# Reading an antibody interface on a phosphopantetheinyl transferase

The surface this antibody Fv covers is made of hydrophobic helix faces and a glycine-rich loop, with charged side chains around them. It belongs to a 4'-phosphopantetheinyl transferase superfamily protein from Actinomycetota. All structures and binding outcomes here are computed, and none has been tested by experiment.

Target: MRDVLARTPGMIDRLFCSGEQAYAETSADPARPYAARFAAKEAVLKSLGLGLGGMRFTEIEVVRFADGHPELVLHGEAADVAKTHGAGRFLISLSHTDTLAQAMVVALAS

Starting Fv: VH: QVQLVQSGAEVKKPGSSVKVSCKASGGTFSDYLVSWVRQAPGQGLEWMGRILPLFVSINYAQKFQGRVTITADKSTSTAYMELSSLRSEDTAVYYCAREPIYDGDIEEYGEYWGQGTLVTVSS VL: DIQMTQSPSSVSASVGDRVTITCRASQGIGNYLAWYQQTPGKAPKLLIYAASKLQSGVPSRFSGSGSGTDFTLTISSLQPEDFATYYCQQDLSISLTFGPGTKVDIK

A model of the two together, with the target as the first chain:
């Protein structure tokens, strides 16, 4: 994971918005926050029955507040797609080990 | 310039398994979805599943869930599809295909297909 | 799964004819639709993505239209190399599905 991310900087820009990149790059091991964010984005898509092409990944943002809790914020077309599929907001929980990043997402009407 | 090269044709007995390889040359694997599609003789296209190697994100078509295993080896830029418990109706040409992850910039959209691998299941 | 249907199943046409192929999804898929061309013995080739966007290297006689559940592929002036089978595919859902195909025979 780490070596692949170092070799493909264009992938980081395709998958993560600037806020997510800024947060991840404060970590001693940026690969961990990146993997957690990708897991969250995939969980959003799965909660709506969508494939990887269903939303622009940079429009599915994981925001970390000062108290450390994460939230999902959808922007632009991704927000419109979610609304069309009946979702107004998402609850998120992130977990990880050295080798696995997981996200749990619950889609809510409002 | 990317080329996808698949392993050669195989003849298999019912009940056995087959593992088809798909090697990318002239590019990287990690930035792309790799899909597997099959076509039985005289029939249409049937999507089997896909992998995003960077994060090992895998989805299978419901019809093949439990019989298909898709993997990738990033160090060799090779994806694999293994289909188990083979039956005569699994006789088909199996294709791998590579396309970029959708990023909202649709002004350029690349897709590449392997040459296909004929798998024949007969006793 | 989202089911895809195509019409007609086959068509015979002459060089120069306008050919129209339709595709219908069992539920709304927005513009998440692709069109593929397959000649006998070869891998499929992407023609149209996002319902209406022409893939690089594809002749401009091919065009796509539609959104939601109803989609159309048009070949404005059929050429001898267009003898093939054409498939639509939705790429909205986790489980992608192809239509059954439309065979275009040159008369």
């Amino acid at each position: 994971m780490r070596d692949v991310l170092a070799r493909t900087p264009g992938m980081i820009d395709r998958l993560f918005c600037s806020g997510e990149q800024a947060y991840a790059e404060t970590s001693a091991d940026p690969a961990r926050p990146y993997a957690a964010r990708f897991a969250a984005k995939e969980a959003v898509l799965k909660s709506l029955g969508l494939g990887l092409g269903g939303m622009r990944f940079t429009e599915i943002e994981v925001v970390r507040f000062a108290d450390g809790h994460p939230e999902l914020v959808l922007h632009g077309e991704a927000a419109d797609v979610a609304k069309t599929h009946g979702a107004g907001r998402f609850l998120i929980s992130l977990s990880h080990t050295d080798t696995l990043a997981q996200a749990m997402v619950v889609a809510l009407a409002s | 310039q990317v080329q996808l090269v698949q392993s050669g044709a195989e003849v298999k007995k019912p009940g056995s398994s087959v593992k088809v390889s798909c090697k990318a040359s002239g590019g990287t694997f990690s930035d792309y979805l790799v899909s597997w599609v099959r076509q039985a003789p005289g029939q249409g296209l049937e999507w089997m599943g896909r992998i995003l190697p960077l994060f090992v994100s895998i989805n299978y078509a419901q019809k093949f869930q439990g019989r298909v295993t898709i993997t990738a080896d990033k160090s060799t830029s090779t994806a694999y599809m293994e289909l188990s418990s083979l039956r005569s109706e699994d006789t088909a040409v199996y294709y791998c295909a590579r396309e970029p992850i959708y990023d909202g910039d649709i002004e350029e959209y690349g897709e590449y297909w392997g040459q296909g691998t004929l798998v024949t299941v007969s006793s | 799964d989202i089911q895809m249907t195509q019409s007609p199943s086959s068509v015979s046409a002459s060089v120069g004819d306008r050919v129209t192929i339709t595709c219908r999804a069992s539920q709304g898929i927005g513009n998440y639709l692709a069109w593929y061309q397959q000649t006998p013995g070869k891998a499929p080739k992407l023609l149209i993505y996002a319902a209406s966007k022409l893939q690089s290297g594809v002749p401009s006689r091919f065009s796509g239209s539609g959104s939601g559940t109803d989609f159309t592929l048009t070949i404005s002036s059929l050429q001898p190399e267009d003898f093939a089978t054409y498939y639509c595919q939705q790429d909205l859902s986790i489980s992608l599905t192809f239509g059954p195909g439309t065979k275009v025979d040159i008369k």

Numbering is sequential along each chain. Antibody residues carry VH or VL, and all others belong to the target. Each mutant is built on, and compared with, the baseline, the best design so far.

## VH D105Y and VL L92W/I94F

Q: What do aromatic rings at these CDR3 positions do?

A: They are predicted to boost binding and become the baseline. In a shifted pose, VL Phe94 reaches Glu42, Leu45, Lys46 and Leu50 to Leu52, whereas isoleucine met only Gly49 and Leu50. VH Tyr105 lies against Arg56 and hydrogen bonds to Glu77, where aspartate had no steady partner. VL Trp92 keeps leucine's contacts. Broader coverage probably helps, though no single mutation can be credited.

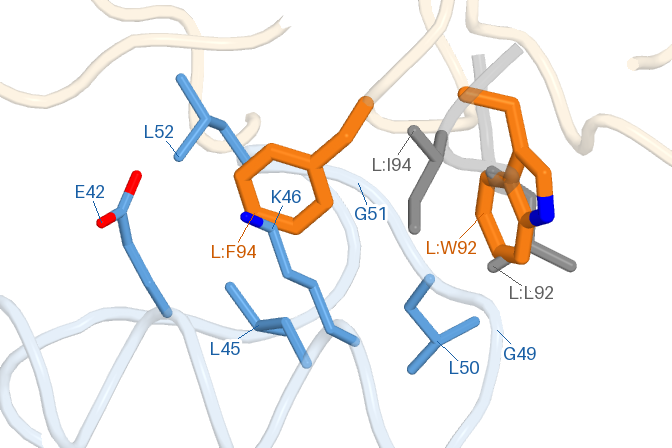
VL I94F/L92W near Glu42, Lys46 and Gly49 to Leu52, with old side chains gray, new ones orange and target residues blue. Here and below, any dashes link polar atoms that lie close in one sampled model; the text counts only contacts that most of the models share.

## VH S57H/N59L/I106L

Q: How does this change to CDR-H2 and CDR-H3 fare?

A: Predicted binding is reduced, and the baseline stands. The mutant cannot be placed reliably. VH Ser57 had hydrogen bonded to Glu42 and VH Asn59 to Lys46, while VH Ile106 touched Arg14. Leucine's side chain cannot replace asparagine's bond, which may contribute.

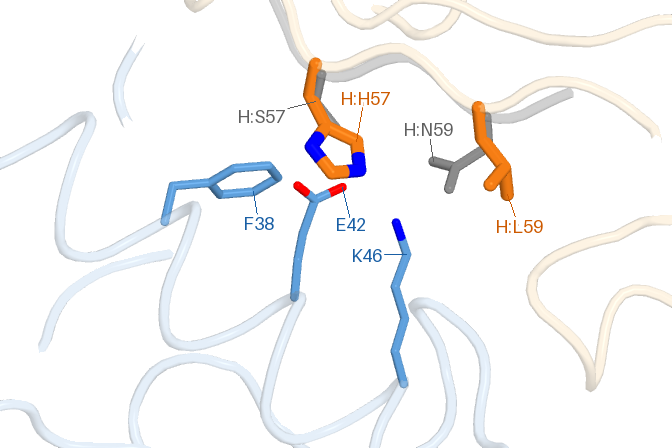
VH S57H/N59L overlaid on the earlier pose, beside Phe38, Glu42 and Lys46.

## VH D31P/L52F/F55R/Y105E

Q: What follows from changing all three VH loops?

A: The mutant is computed to be strongly unfavorable and is dropped. Its position is uncertain, but VH Phe55 had sat among Met1, Leu15, Phe16, Tyr34, Ala35 and Phe38, a poor environment for arginine's charge. The other mutations disturb contacts with Thr8, Met11, Phe38 and Arg56, so the blame may be shared.

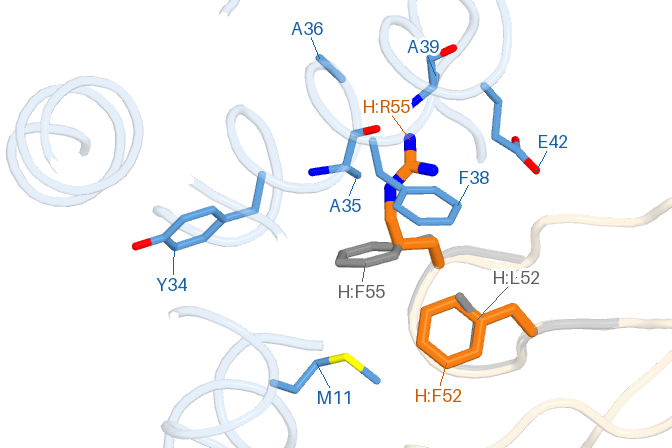
VH F55R/L52F overlaid on the earlier pose, near Met11, Tyr34, Ala35 and Phe38.

## VH R50Y/N59E and VL S93G

Q: What happens when an arginine leaves and a glutamate arrives?

A: Predicted binding is greatly improved, giving a new baseline. VH Tyr50 rests against Leu52, which arginine only grazed. VH Glu59 turns the hydrogen bond with Lys46 into a salt bridge, despite the like charge of Glu42 nearby. VL Gly93, like serine, makes little contact. Elsewhere, VH Asp103 gains Arg14 and VH Tyr105 loses Glu77. Matching a ring to a leucine and an acid to a lysine plausibly explains the gain.

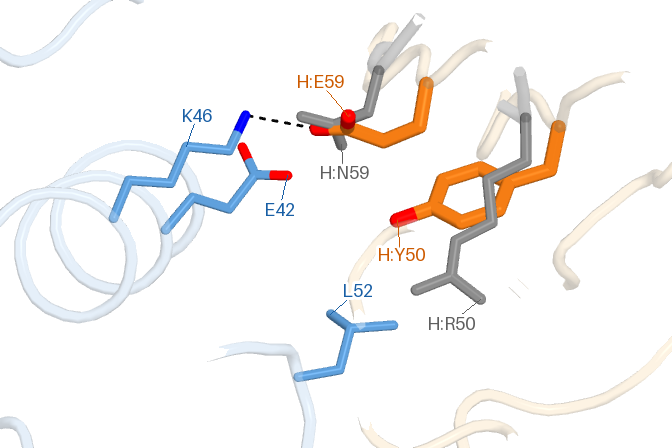
VH N59E/R50Y with Glu42, Lys46 and Leu52.

## VH S30Y/I101L/G110E and VL D91L

Q: How do these scattered mutations compare with the baseline?

A: They are computed to be favorable and are carried forward. VH Tyr30 covers Val4, which serine only brushed, and hydrogen bonds to Arg7. VH Leu101 retains isoleucine's backbone bond to Arg14 and contact with Phe38, and adds Leu15 and Leu52, suggesting a better hydrophobic fit. VH Glu110 has no steady partner and VL Leu91 only skims Leu52, so contacts say little about their roles.

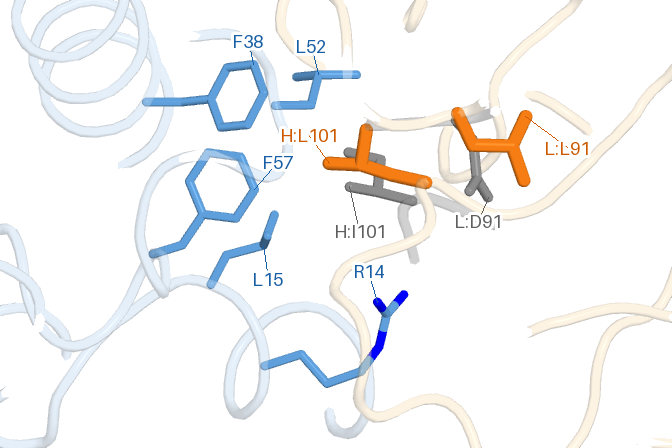
VH I101L and VL D91L near Arg14, Leu15, Phe38 and Leu52.

## VH Y30R/Y50N/S57G

Q: What comes of replacing two tyrosines and a serine?

A: This is predicted to diminish binding, so the baseline stays. VH Arg30 still touches Val4 but trades the bond to Arg7 for a likely repulsion. VH Asn50 loses Leu52, and VH Gly57, lacking a side chain, loses Phe38 and Glu42.

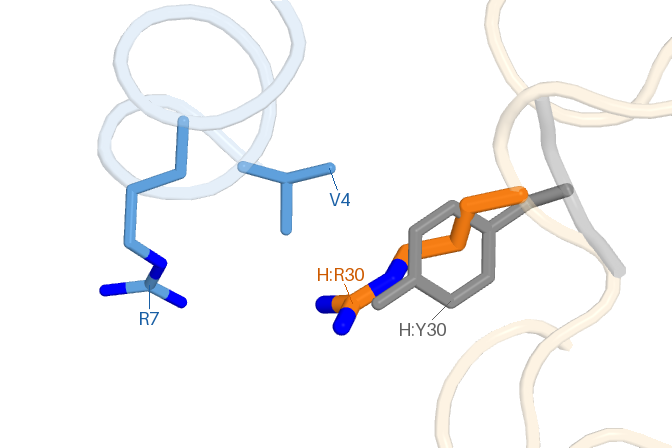
VH Y30R beside Val4 and Arg7.

## VH E59P/I106L and VL Y32W/F94I

Q: How does this set, which restores a starting isoleucine, fare?

A: Predicted binding is sharply reduced, and the set is discarded. No dependable complex emerges. VH Pro59 cannot form the salt bridge to Lys46, and VL Ile94 lacks the ring that spanned helix and loop. Either could matter, as could the mutations beside Arg14 and Gly53.

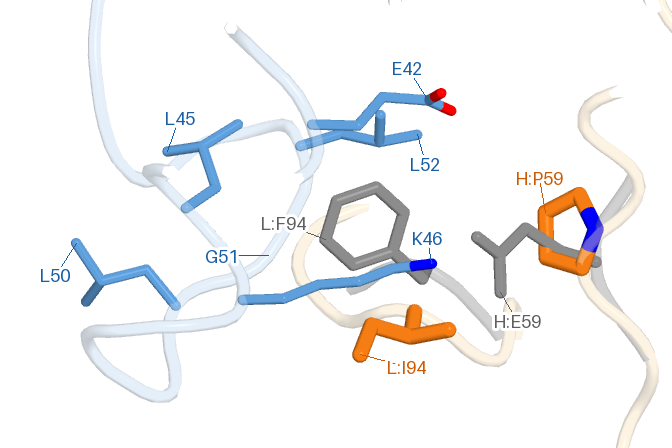
VL F94I and VH E59P overlaid on the earlier pose, near Glu42, Leu45, Lys46 and Leu52.

## VH Y30R/Y50M/Y105W and VL W92H

Q: What results from exchanging these aromatic residues?

A: The exchange is computed to be highly unfavorable and is not kept. VH Met50 and VH Trp105 hold their partners, but VH Arg30 again faces Arg7. In the baseline, VL Trp92 now lies along Leu50, Gly51, Gly53 and Gly54, hydrogen bonding to the backbone of Leu52 and Gly53. Histidine gives up those bonds for one to Gly51 and touches Val81. The pose moves, and VH Phe55 loses Phe16, Tyr34 and Ala35, suggesting that the two ends of the interface are coupled.

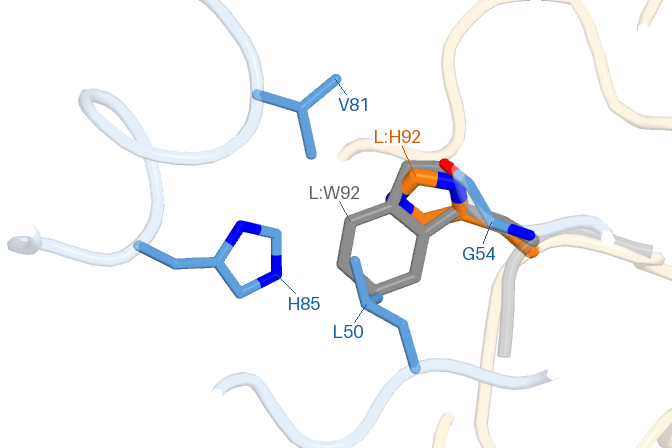
VL W92H near Leu50, Gly54 and Val81, with the old binder overlaid on the new pose.

## VH L54I and VL W92L/F94L

Q: What do branched aliphatic side chains do here?

A: They are predicted to diminish binding, leaving the baseline in place. VH Ile54 adds Val4 and Met11 to its Leu5 contact. However, VL Leu92 loses the bonds to Leu52 and Gly53, and VL Leu94 loses Glu42, Leu45, Gly51 and Leu52. Hydrophobicity alone seems insufficient at these VL positions.

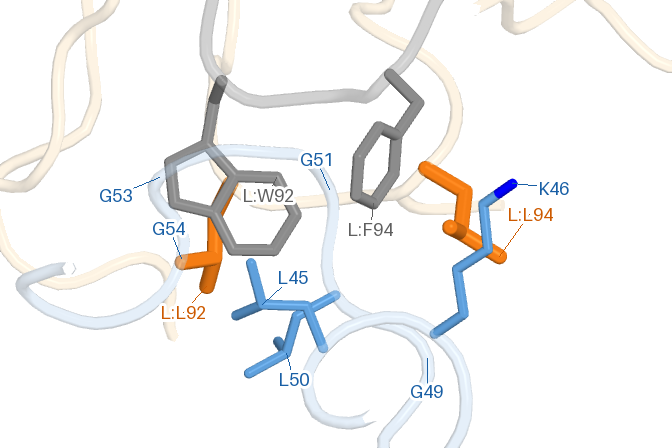
VL W92L/F94L beside Leu45, Lys46, Leu50 and Gly53.

## VH F55Y/D103E and VL G93F

Q: What is the effect of an added hydroxyl, methylene and ring?

A: Predicted binding is greatly reduced, and the baseline holds. With no trustworthy placement, the cause is open. VH Tyr55 may put a hydroxyl into a nonpolar pocket, VH Glu103 may upset aspartate's salt bridge with Arg14, and VL Phe93 may crowd the loop at Gly51 and Leu52.

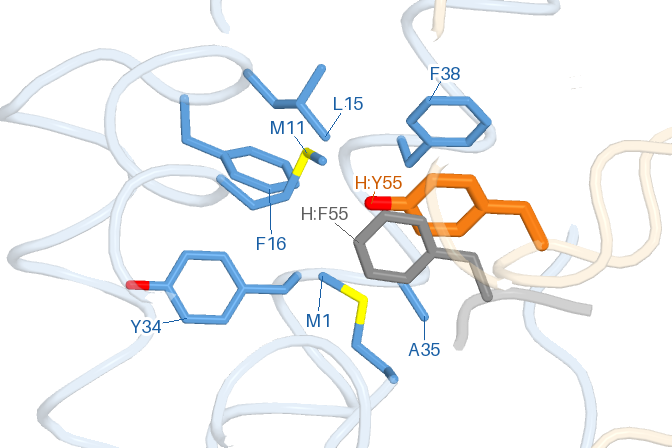
VH F55Y among Met11, Phe16, Tyr34, Ala35 and Phe38.

## VH T28R/L52Y/D103K and VL F94V

Q: How does a more positively charged mutant behave?

A: It is computed to be unfavorable and is set aside. The pose shifts, and VH Lys103 meets Gly53 instead of pairing with Arg14, although VH Asp31 picks up that salt bridge. VH Arg28 touches Thr8 but brings positive charge near Arg14. VH Tyr52 keeps Phe38, while VL Val94 reaches only Gly49. Mismatched charge and lost coverage probably both contribute.

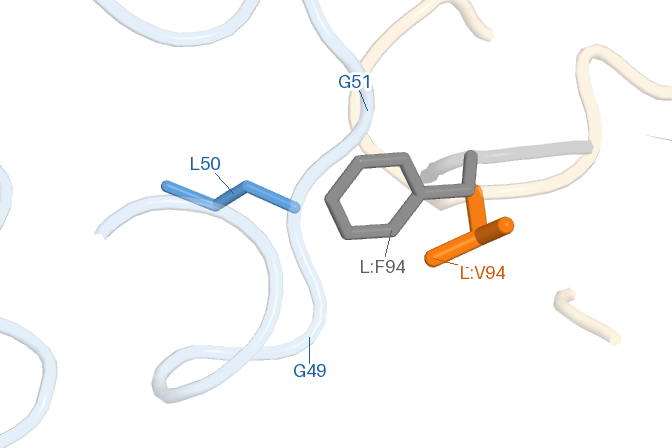
VL F94V near Gly49, Leu50 and Gly51, with the old binder overlaid on the new pose.

## VH D31S/F55P and VL L91F/G93P

Q: What happens with prolines in CDR-H2 and CDR-L3?

A: The mutant is predicted to diminish binding severely and is dropped. Its docking is unresolved. VH Pro55 removes the ring from the Phe38 pocket, and either proline could distort its loop. The effects of VH Ser31, where aspartate met Thr8, and of VL Phe91 cannot be separated from these.

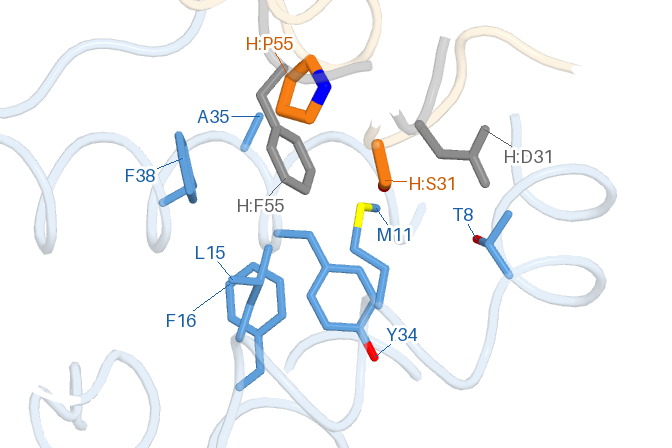
VH F55P/D31S overlaid on the earlier pose, near Thr8, Met11, Tyr34 and Phe38.

## VH L101N/Y105K and VL L91I

Q: What does a more polar CDR-H3 bring?

A: Predicted binding is reduced, so the baseline remains. VH Asn101 loses Leu15, Phe38, Leu52 and the backbone bond to Arg14, as might be expected of an amide in a greasy site. VH Lys105 places like charge beside Arg56, where tyrosine had rested. VL Ile91 gives up only a glancing contact.

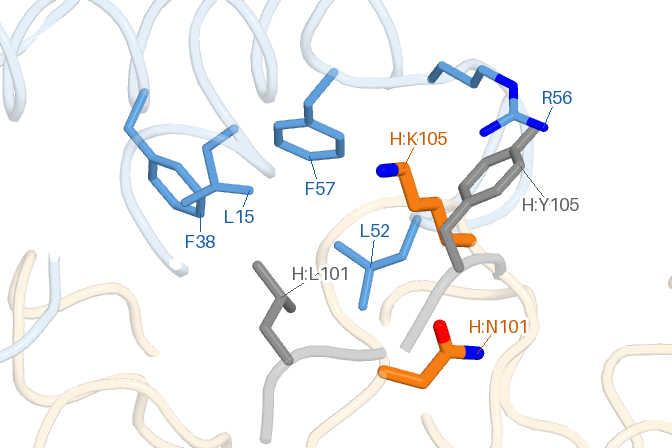
VH L101N/Y105K near Leu15, Phe38, Leu52 and Arg56.

## VH S57R and VL Y32Q/W92Q/F94T

Q: How do polar replacements across both chains fare?

A: They are computed to be strongly unfavorable and are not adopted. VH Arg57 forms a salt bridge with Glu42 but sits near Lys46, and VL Gln32 hydrogen bonds to Gly53. VL Gln92 retreats to Leu50 and Gly51, and VL Thr94 to Leu50. As the pose changes, VH Phe55 loses Phe16, Tyr34 and Ala35. The new polar bonds apparently cannot repay these losses.

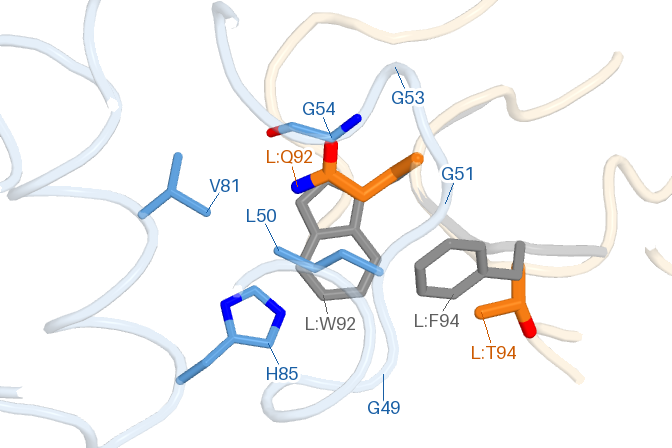
VL W92Q/F94T beside Leu50, Gly51 and Gly53, with the old binder overlaid on the new pose.

## VH L54F/D103W and VL W92M/F94Y

Q: What comes of this set of bulky side chains?

A: Predicted binding is much reduced, and the baseline is retained. VH Phe54 adds Met1, Val4 and Met11, but VH Trp103 abandons Arg14 and scarcely reaches Gly53. VL Met92 loses the bonds to Leu52 and Gly53. Even VL Tyr94 meets only Gly49 and Leu50, and in the altered pose VH Phe55 again leaves Phe16, Tyr34 and Ala35. Placement seems to matter more than bulk.

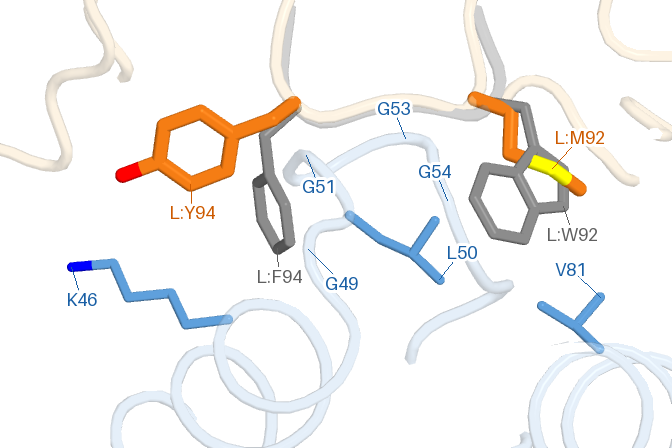
VL W92M/F94Y near Gly49, Leu50 and Gly53, with the old binder overlaid on the new pose.

## What this target wants

The best design combines VH S30Y/R50Y/N59E/I101L/D105Y/G110E with VL D91L/L92W/S93G/I94F. Its modelled interface is confident, and predicted binding is greatly improved over the start.

Final Fv: VH: QVQLVQSGAEVKKPGSSVKVSCKASGGTFYDYLVSWVRQAPGQGLEWMGYILPLFVSIEYAQKFQGRVTITADKSTSTAYMELSSLRSEDTAVYYCAREPLYDGYIEEYEEYWGQGTLVTVSS VL: DIQMTQSPSSVSASVGDRVTITCRASQGIGNYLAWYQQTPGKAPKLLIYAASKLQSGVPSRFSGSGSGTDFTLTISSLQPEDFATYYCQQLWGFSLTFGPGTKVDIK

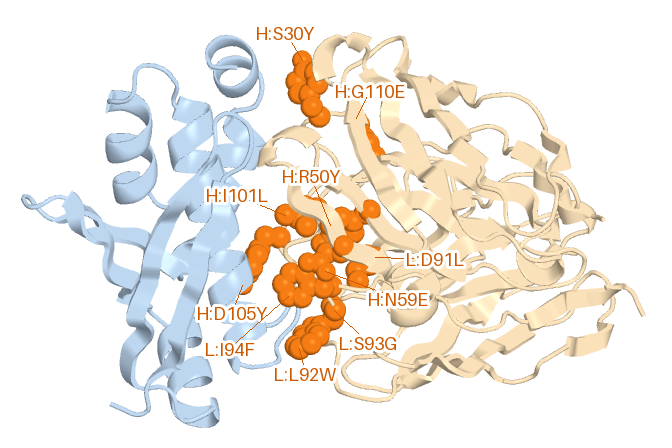
The final complex, with the target pale blue, the binder pale orange and side chains that differ from the start as orange spheres.

The predictions favor hydrophobic anchors on both the helices and the loop. VH Phe55 sits among Met11, Phe16, Tyr34, Ala35 and Phe38, while VH Leu101 bridges Leu15, Phe38 and Leu52. VL Trp92 follows the glycine-rich loop, and VL Phe94 spans that loop and the neighboring helix. Around them, the models favor tyrosines at VH 30, 50 and 105, acids at VH 59 and 103 facing Lys46 and Arg14, and a small hydrogen bonder at VH 57 for Glu42.

They disfavor positive charge near Arg7, Arg14 or Arg56, prolines at the loop positions tried, and smaller or more polar anchors. Even tyrosine in place of either anchoring phenylalanine appears only in mutants with much weaker predicted binding. Because every mutant carries several mutations, each of these preferences remains an inference.